Designing a minibinder for a Rhodospirillales PAS domain protein

A threonine sits where a loop runs into a helix on the target, a PAS domain-containing protein from Rhodospirillales, and offers hydrogen bonds from both its side chain and its backbone. Beside it lies a hydrophobic patch edged with arginines. We follow a 72-residue minibinder at this site, comparing each variant with the running best. Every structure and binding outcome here is a computational prediction, and none comes from an experiment.

Target sequence: MENWRETCHPDVLAVLRYWEEKRGDRAMPARGDIDPAEIRRYLPHITLVDVVDDPRRYVYRLVGTQEVELRGYDPTGRAVGDAYFASSAEAALANYDEVCRIRAPLYVADPFQVVDRYVGEEDLFLPLSSDGERVTMILVFSIATDLHQAPPFGM

Starting binder sequence: MVLLRFYATFGDEELEIEIYRDSDEDDDYYYQDAVDEDGNTYTFSIDAKEHDYDEEDAKWIFIEALESVLSR

Predicted structure:
Amino acid sequence: MENWRETCHPDVLAVLRYWEEKRGDRAMPARGDIDPAEIRRYLPHITLVDVVDDPRRYVYRLVGTQEVELRGYDPTGRAVGDAYFASSAEAALANYDEVCRIRAPLYVADPFQVVDRYVGEEDLFLPLSSDGERVTMILVFSIATDLHQAPPFGM
Amino acid sequence: MVLLRFYATFGDEELEIEIYRDSDEDDDYYYQDAVDEDGNTYTFSIDAKEHDYDEEDAKWIFIEALESVLSR
Repeated sequence: MENWRETCHPDVLAVLRYWEEKRGDRAMPARGDIDPAEIRRYLPHITLVDVVDDPRRYVYRLVGTQEVELRGYDPTGRAVGDAYFASSAEAALANYDEVCRIRAPLYVADPFQVVDRYVGEEDLFLPLSSDGERVTMILVFSIATDLHQAPPFGM
Repeated sequence: MVLLRFYATFGDEELEIEIYRDSDEDDDYYYQDAVDEDGNTYTFSIDAKEHDYDEEDAKWIFIEALESVLSR
């Protein structure tokens, strides 16, 4: 768990370091601390999700163009539970619930097999807060890598 | 051409939002039109030709503009 920083995709680490820089000595940065011009190369893979106080819980605020391409549609404005891009609604919501509970970065790596190769997906969930206490928005950075016939873990 | 139409909440306001691109021989613009529940309108435009902006840039600029006007 803690050592994922040493083994994750370099772009995941870069986005994490940006979040940490903007956070400073607070628990979480605010939405306004995130300047898209400073991370422009990562924006196509970024999803912003609002945390709302109604039955929807999590609502897509902005979905990067590459994430839209992967889905085949833009889910902006819809609830994550209705328009998720994961193995199940339960799995998608659990990650959002967890990052809201810990108020810190959450890294998820879910390799899956496609015919004769493995495809790795890495998701970094980064909480944002308007008051420093409650998570009010979640920035998700997602990247898929072809693990194609790689040796088993760490070998 | 309409790029995206959706509902979103900014502060306590629920908005119906439409993002579209309107270009011809001389002009190339991204537009955002938003209407709240009271019928108030919020309109923004971006000159894509002058600034070399793409759809990614437009989406971020427009959401930041609405945040600035509505979430203060």

In the starting model, the binder's helix lies across the site. Its E56 hydrogen-bonds to that threonine, T65, and its W60 rests among the target's P36, L43, L48 and L62. Binder residues D57, E64 and E67 form salt bridges with target arginines, while K59 pairs with the target's D74. The binder's first strand adds contacts through L4, F6, T9 and F10.

The first variant, D52G/E56D, is predicted to bind far better than the start. In the loop before the binder's helix, D52 only grazes the target's R40, whereas G52 makes a backbone hydrogen bond to it. Glycine allows backbone angles that other residues resist, which may help the loop turn toward the arginine. In the helix, D56 keeps what E56 had: contact with the target's L43, P44 and T65, and hydrogen bonds to the side chain and backbone of T65.

Nearby, the binder's K59 gains contact with the target's L62, and W60 with I34, as though the helix settles closer. The swaps arrive together, so this comparison cannot divide the credit. Both are carried forward in the new running best.

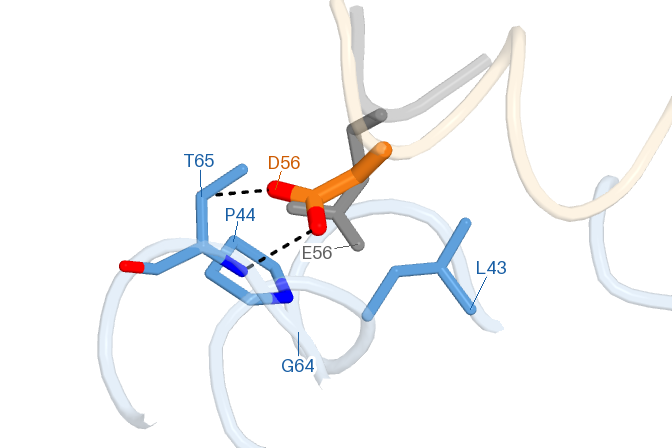
E56D beside the target's L43, P44, G64 and T65, with the old side chain gray, the new one orange and target residues blue. These views use one predicted model apiece and draw its polar contacts as dashes; some don't hold up in repeat predictions, and the text doesn't count them.

With E55L/D56E, predicted binding is far worse. The helix residue E55 lies against the target's T65, but leucine in its place makes no lasting contact with the target. Glutamate at 56 still touches L43, P44 and T65, yet here it lacks the hydrogen bond to the T65 backbone. The binder's L4 also loses the target's T76. Both swaps loosen the hold around T65, and either could contribute to the loss.

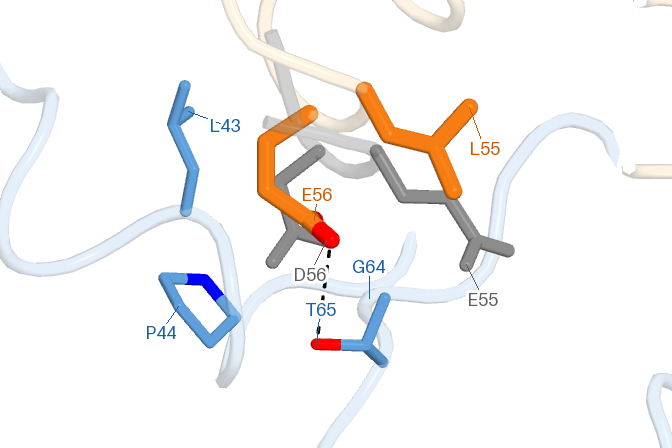
D56E and E55L near the target's L43, P44, G64 and T65.

The single swap E55S is also predicted to bind far worse. Where glutamate rests against the target's T65, serine hardly reaches it. Serine is also less inclined to form a helix, so the cost may combine lost contact with a less stable start to the binder's helix.

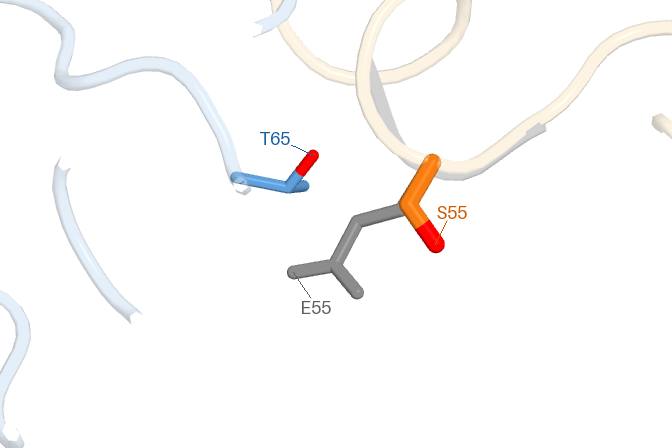
E55S next to the target's T65.

Next comes E55Y/D57E, which is predicted to bind worse than the running best. Tyrosine at 55 keeps the contact with the target's T65. Glutamate at 57, also in the helix, keeps the salt bridge to the target's R40 and lays its longer chain against that arginine. Meanwhile the binder's W60 loses contact with the target's R31. That may reflect a small shift of the helix, but this pair alone cannot show which swap is responsible. The running best remains D52G/E56D.

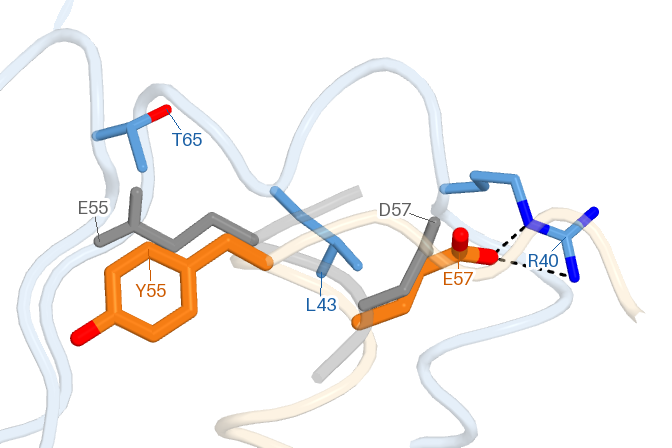
D57E and E55Y with the target's R40, L43 and T65.

T9V leaves predicted binding about the same. This residue on the binder's first strand hydrogen-bonds to the target's R61 through its backbone, and valine does so too. Both side chains are beta-branched and suit a strand, and the threonine hydroxyl seems dispensable. With nothing gained, T9 stays.

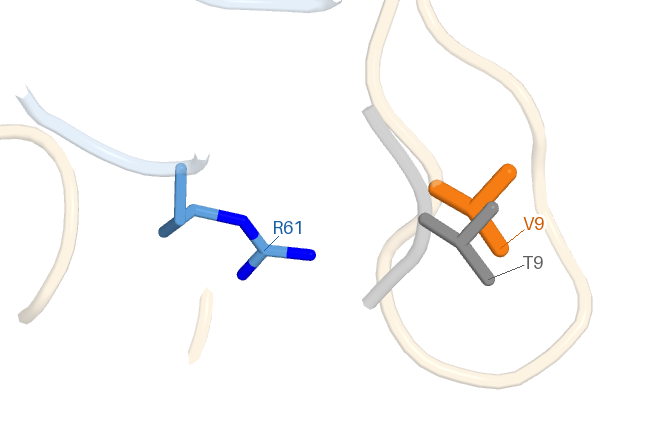
T9V alongside the target's R61.

For E64D, the prediction is again essentially unchanged. Aspartate preserves this helix position's salt bridge with the target's R31 but gives up the contact with P36, while the binder's E67 picks up a salt bridge with the target's R61. These changes may offset one another, or the charge may simply matter more here than the length. The swap is not kept.

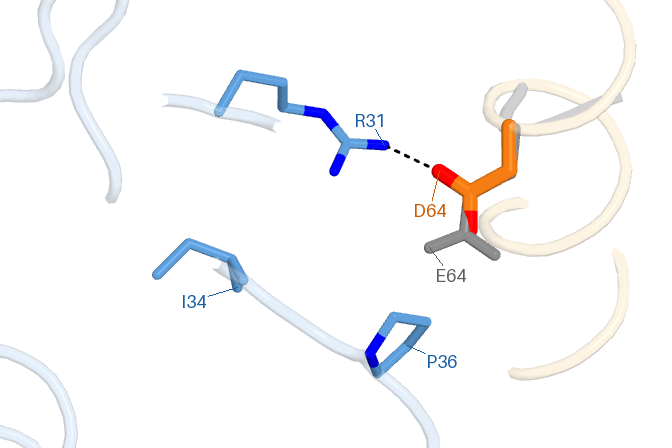
E64D near the target's R31, I34 and P36.

R72Q makes no appreciable difference to predicted binding. This is the binder's C-terminal residue, and neither arginine nor glutamine keeps up any contact with the target. Removing a charge outside the interface appears to matter little, and R72 stays.

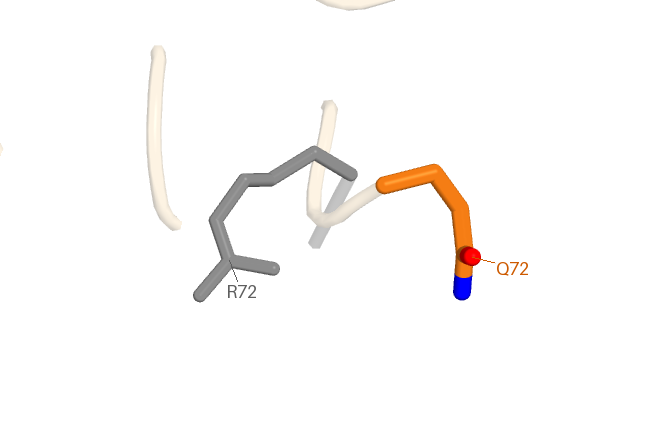
R72Q, with no target residue close enough to be drawn.

On its own, E55Y is predicted to bind better. Tyrosine lies against the target's T65, as glutamate does, so the contact partner alone does not explain the gain. A broad ring may cover the threonine more fully, and the swap also removes one negative charge from an acidic stretch of the binder.

We can now reread E55Y/D57E. Since the tyrosine helps by itself, the loss in that pair points to D57E, even though the salt bridge survives. The running best becomes D52G/E55Y/E56D.

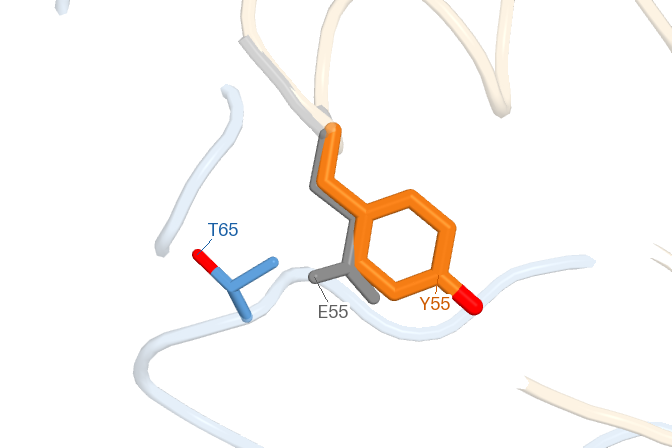
E55Y beside the target's T65.

K59A gives far worse predicted binding. From the helix, the lysine touches the target's L62, hydrogen-bonds to the backbone of V63 and forms a salt bridge with D74. Alanine retains only the L62 contact.

The effects spread to the binder's first strand, where L4 loses the target's D74, F6 loses T76, and T9 loses its hydrogen bond to R61. The binder's F10 now meets the target's P36, A37 and R40. This suggests that the lysine helps set the position of the whole binder, and that the new contacts are a poor substitute.

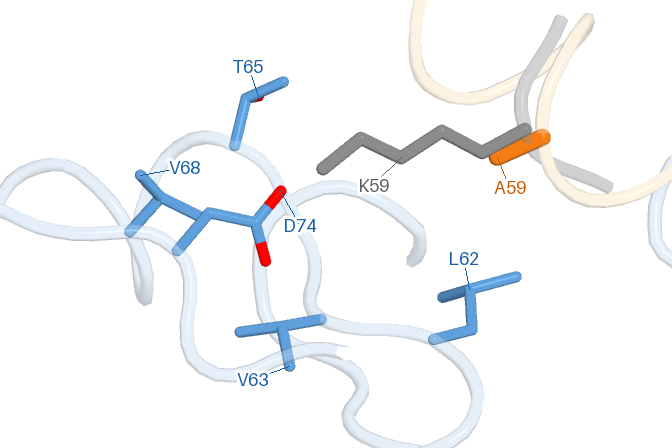
K59A with the target's L62, V63, T65, V68 and D74.

The charge reversal K59E is likewise predicted to bind far worse. A carboxylate cannot donate the lysine's hydrogen bond, and in the old position it would face the target's acidic D74. The model places the binder differently, with E59 against the target's P36 and close to another negative charge, D35. The lysine's contacts are all gone, and K59 stays.

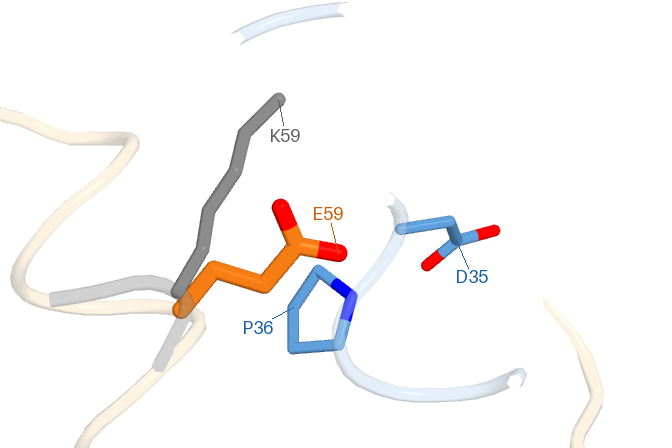
K59E near the target's D35 and P36, with the old binder laid onto the new pose.

D56E, which restores the starting residue, is predicted to bind worse. Glutamate keeps the hydrogen bonds to the target's T65 and the contacts with L43 and P44, and even adds one with G64. Elsewhere, however, the binder's G52 loses its hydrogen bond to the target's R40, and W60 loses I34.

Both of those contacts first appeared with D52G/E56D. A reasonable inference is that the extra methylene holds the binder slightly farther out, and that the shorter aspartate accounts for at least part of that earlier gain. D56 is retained.

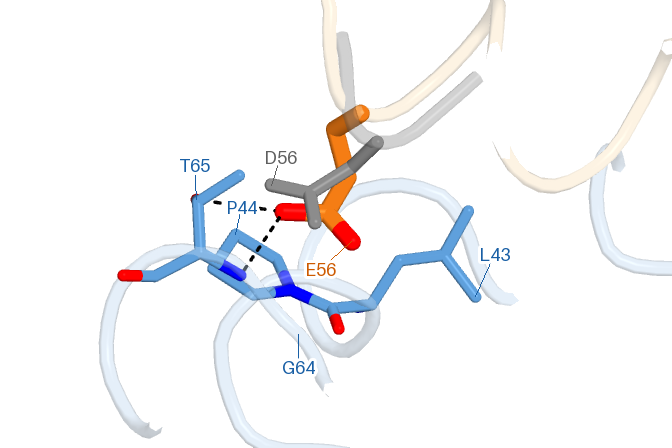
D56E among the target's L43, P44, G64 and T65.

The variant F10L/I63N is predicted to bind far worse. In the running best, the strand residue F10 lies against the target's R61, and the helix residue I63 against R61 and L62. The variant yields no reliable arrangement of the complex, so we cannot read off new contacts. Leucine removes an aromatic face beside the arginine, and asparagine puts a polar amide where a hydrophobic group sat. Either could be costly, and neither is tested alone.

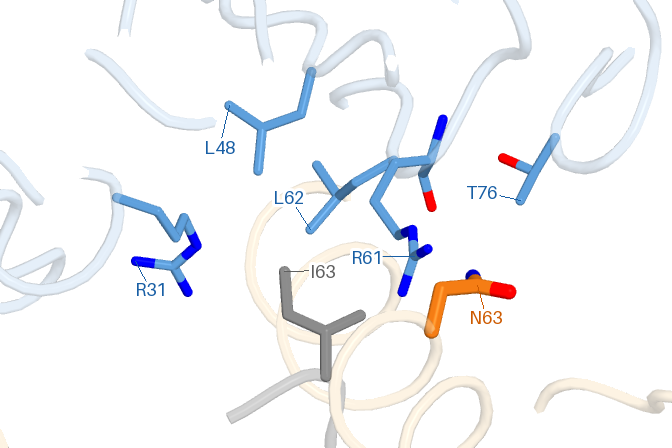
I63N near the target's R31, L48, R61, L62 and T76, with the variant laid onto the earlier design's pose.

Predicted binding is far worse with D56Q. Glutamine keeps the contacts with the target's L43, P44 and T65, retains the hydrogen bonds to T65, and adds another to the L43 backbone. Yet the binder's I63 loses the target's L62. Glutamine has the extra length of glutamate and also lacks its charge, so the site seems to prefer a short, negatively charged hydrogen-bond acceptor. An added hydrogen bond does not guarantee a better design.

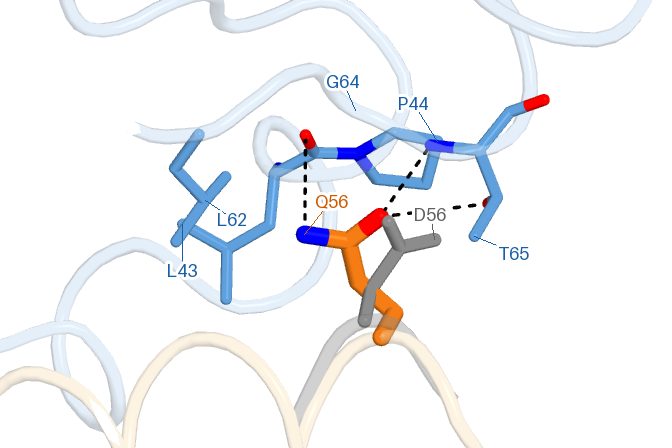
D56Q with the target's L43, P44, L62, G64 and T65.

L4F/F6M, a pair of swaps on the first strand, is predicted to bind far worse. L4 rests against the target's D74 and T76, but the larger phenylalanine finds no consistent partner on the target. Methionine at 6 still touches T76, as F6 does. The vanished contacts at position 4 are the visible change, although trading a rigid ring for a flexible chain at 6 may matter too.

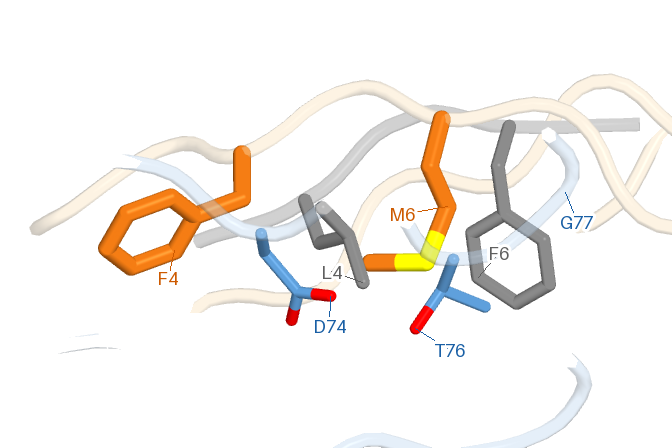
F6M and L4F near the target's D74, T76 and G77.

For F6M/G52F, the model also predicts far worse binding. Before the swaps, the binder's F6 touches the target's T76, and the G52 backbone hydrogen-bonds to R40. Afterward the binder cannot be placed with any certainty. Phenylalanine at 52 may prevent a loop shape that glycine allows. F6M is common to this variant and the previous one, which makes it a suspect as well, but it is never isolated. Neither pair is kept.

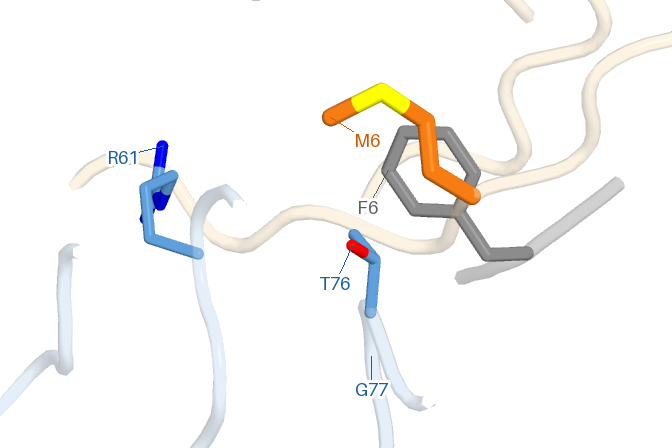
F6M near the target's R61, T76 and G77, with the variant laid onto the earlier design's pose.

Y53F is predicted to bind about as well as the running best. This loop residue only brushes the target's R40, with or without its hydroxyl, so that group appears to contribute little. Y53 stays.

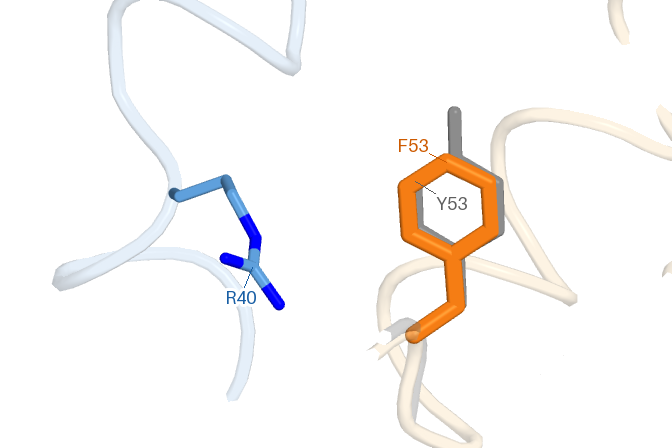
Y53F next to the target's R40.

K59I makes predicted binding worse. Isoleucine keeps the contact with the target's L62 but can form neither the hydrogen bond to V63 nor the salt bridge with D74. The loss is smaller than with alanine or glutamate, perhaps because isoleucine replaces some of the lysine's hydrocarbon bulk without adding a repulsive charge. All three replacements remove the positive amino group, and all three are predicted to fall short of lysine.

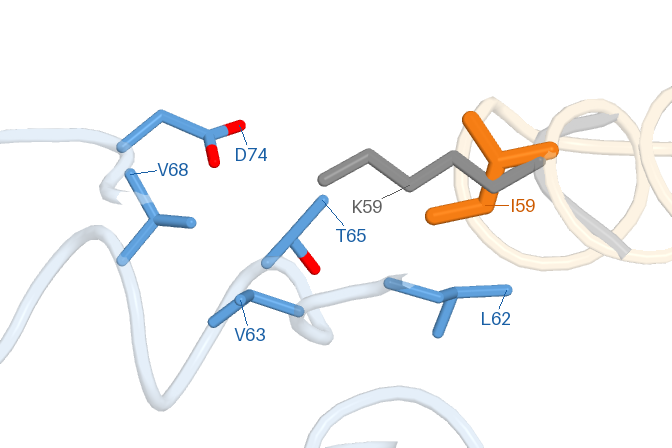
K59I with the target's L62, V63, T65, V68 and D74.

The best design overall is therefore D52G/E55Y/E56D. It is predicted to bind far better than the start, and its interface is modelled with confidence.

Final binder sequence: MVLLRFYATFGDEELEIEIYRDSDEDDDYYYQDAVDEDGNTYTFSIDAKEHGYDYDDAKWIFIEALESVLSR

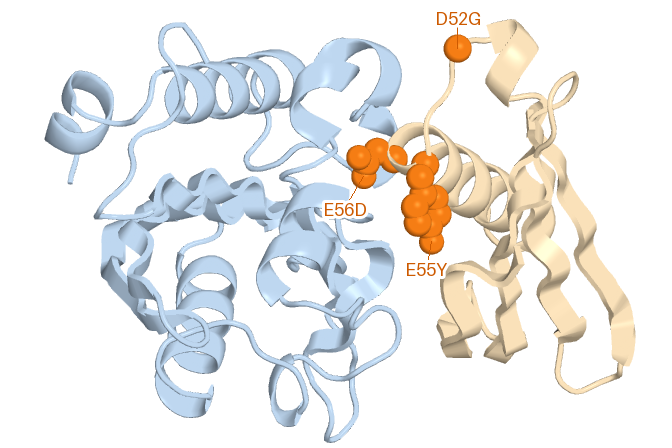
The whole final complex, with the target pale blue, the binder pale orange and the side chains that differ from the start as orange spheres.

What does this target want from a binder? Around its T65, the predictions favor a short acid at binder position 56 and a broad side chain, best as tyrosine, at 55. They favor lysine at 59, reaching the target's D74 and the backbone of V63. Facing the target's R40, they favor aspartate at 57 and a backbone hydrogen bond from 52, where the glycine is never tested alone. The binder's W60 covers the hydrophobic patch in the final model, though no variant probes it, and the acids at 64 and 67 meet the target's R31.

The predictions argue against serine at 55, glutamate or glutamine at 56, a longer acid at 57, and loss of the positive charge at 59. They also favor leaving the binder's L4, F6, F10 and I63 in place, on evidence from paired swaps only. Positions 9, 53, 64 and 72 tolerate the modest changes tried, with no predicted gain.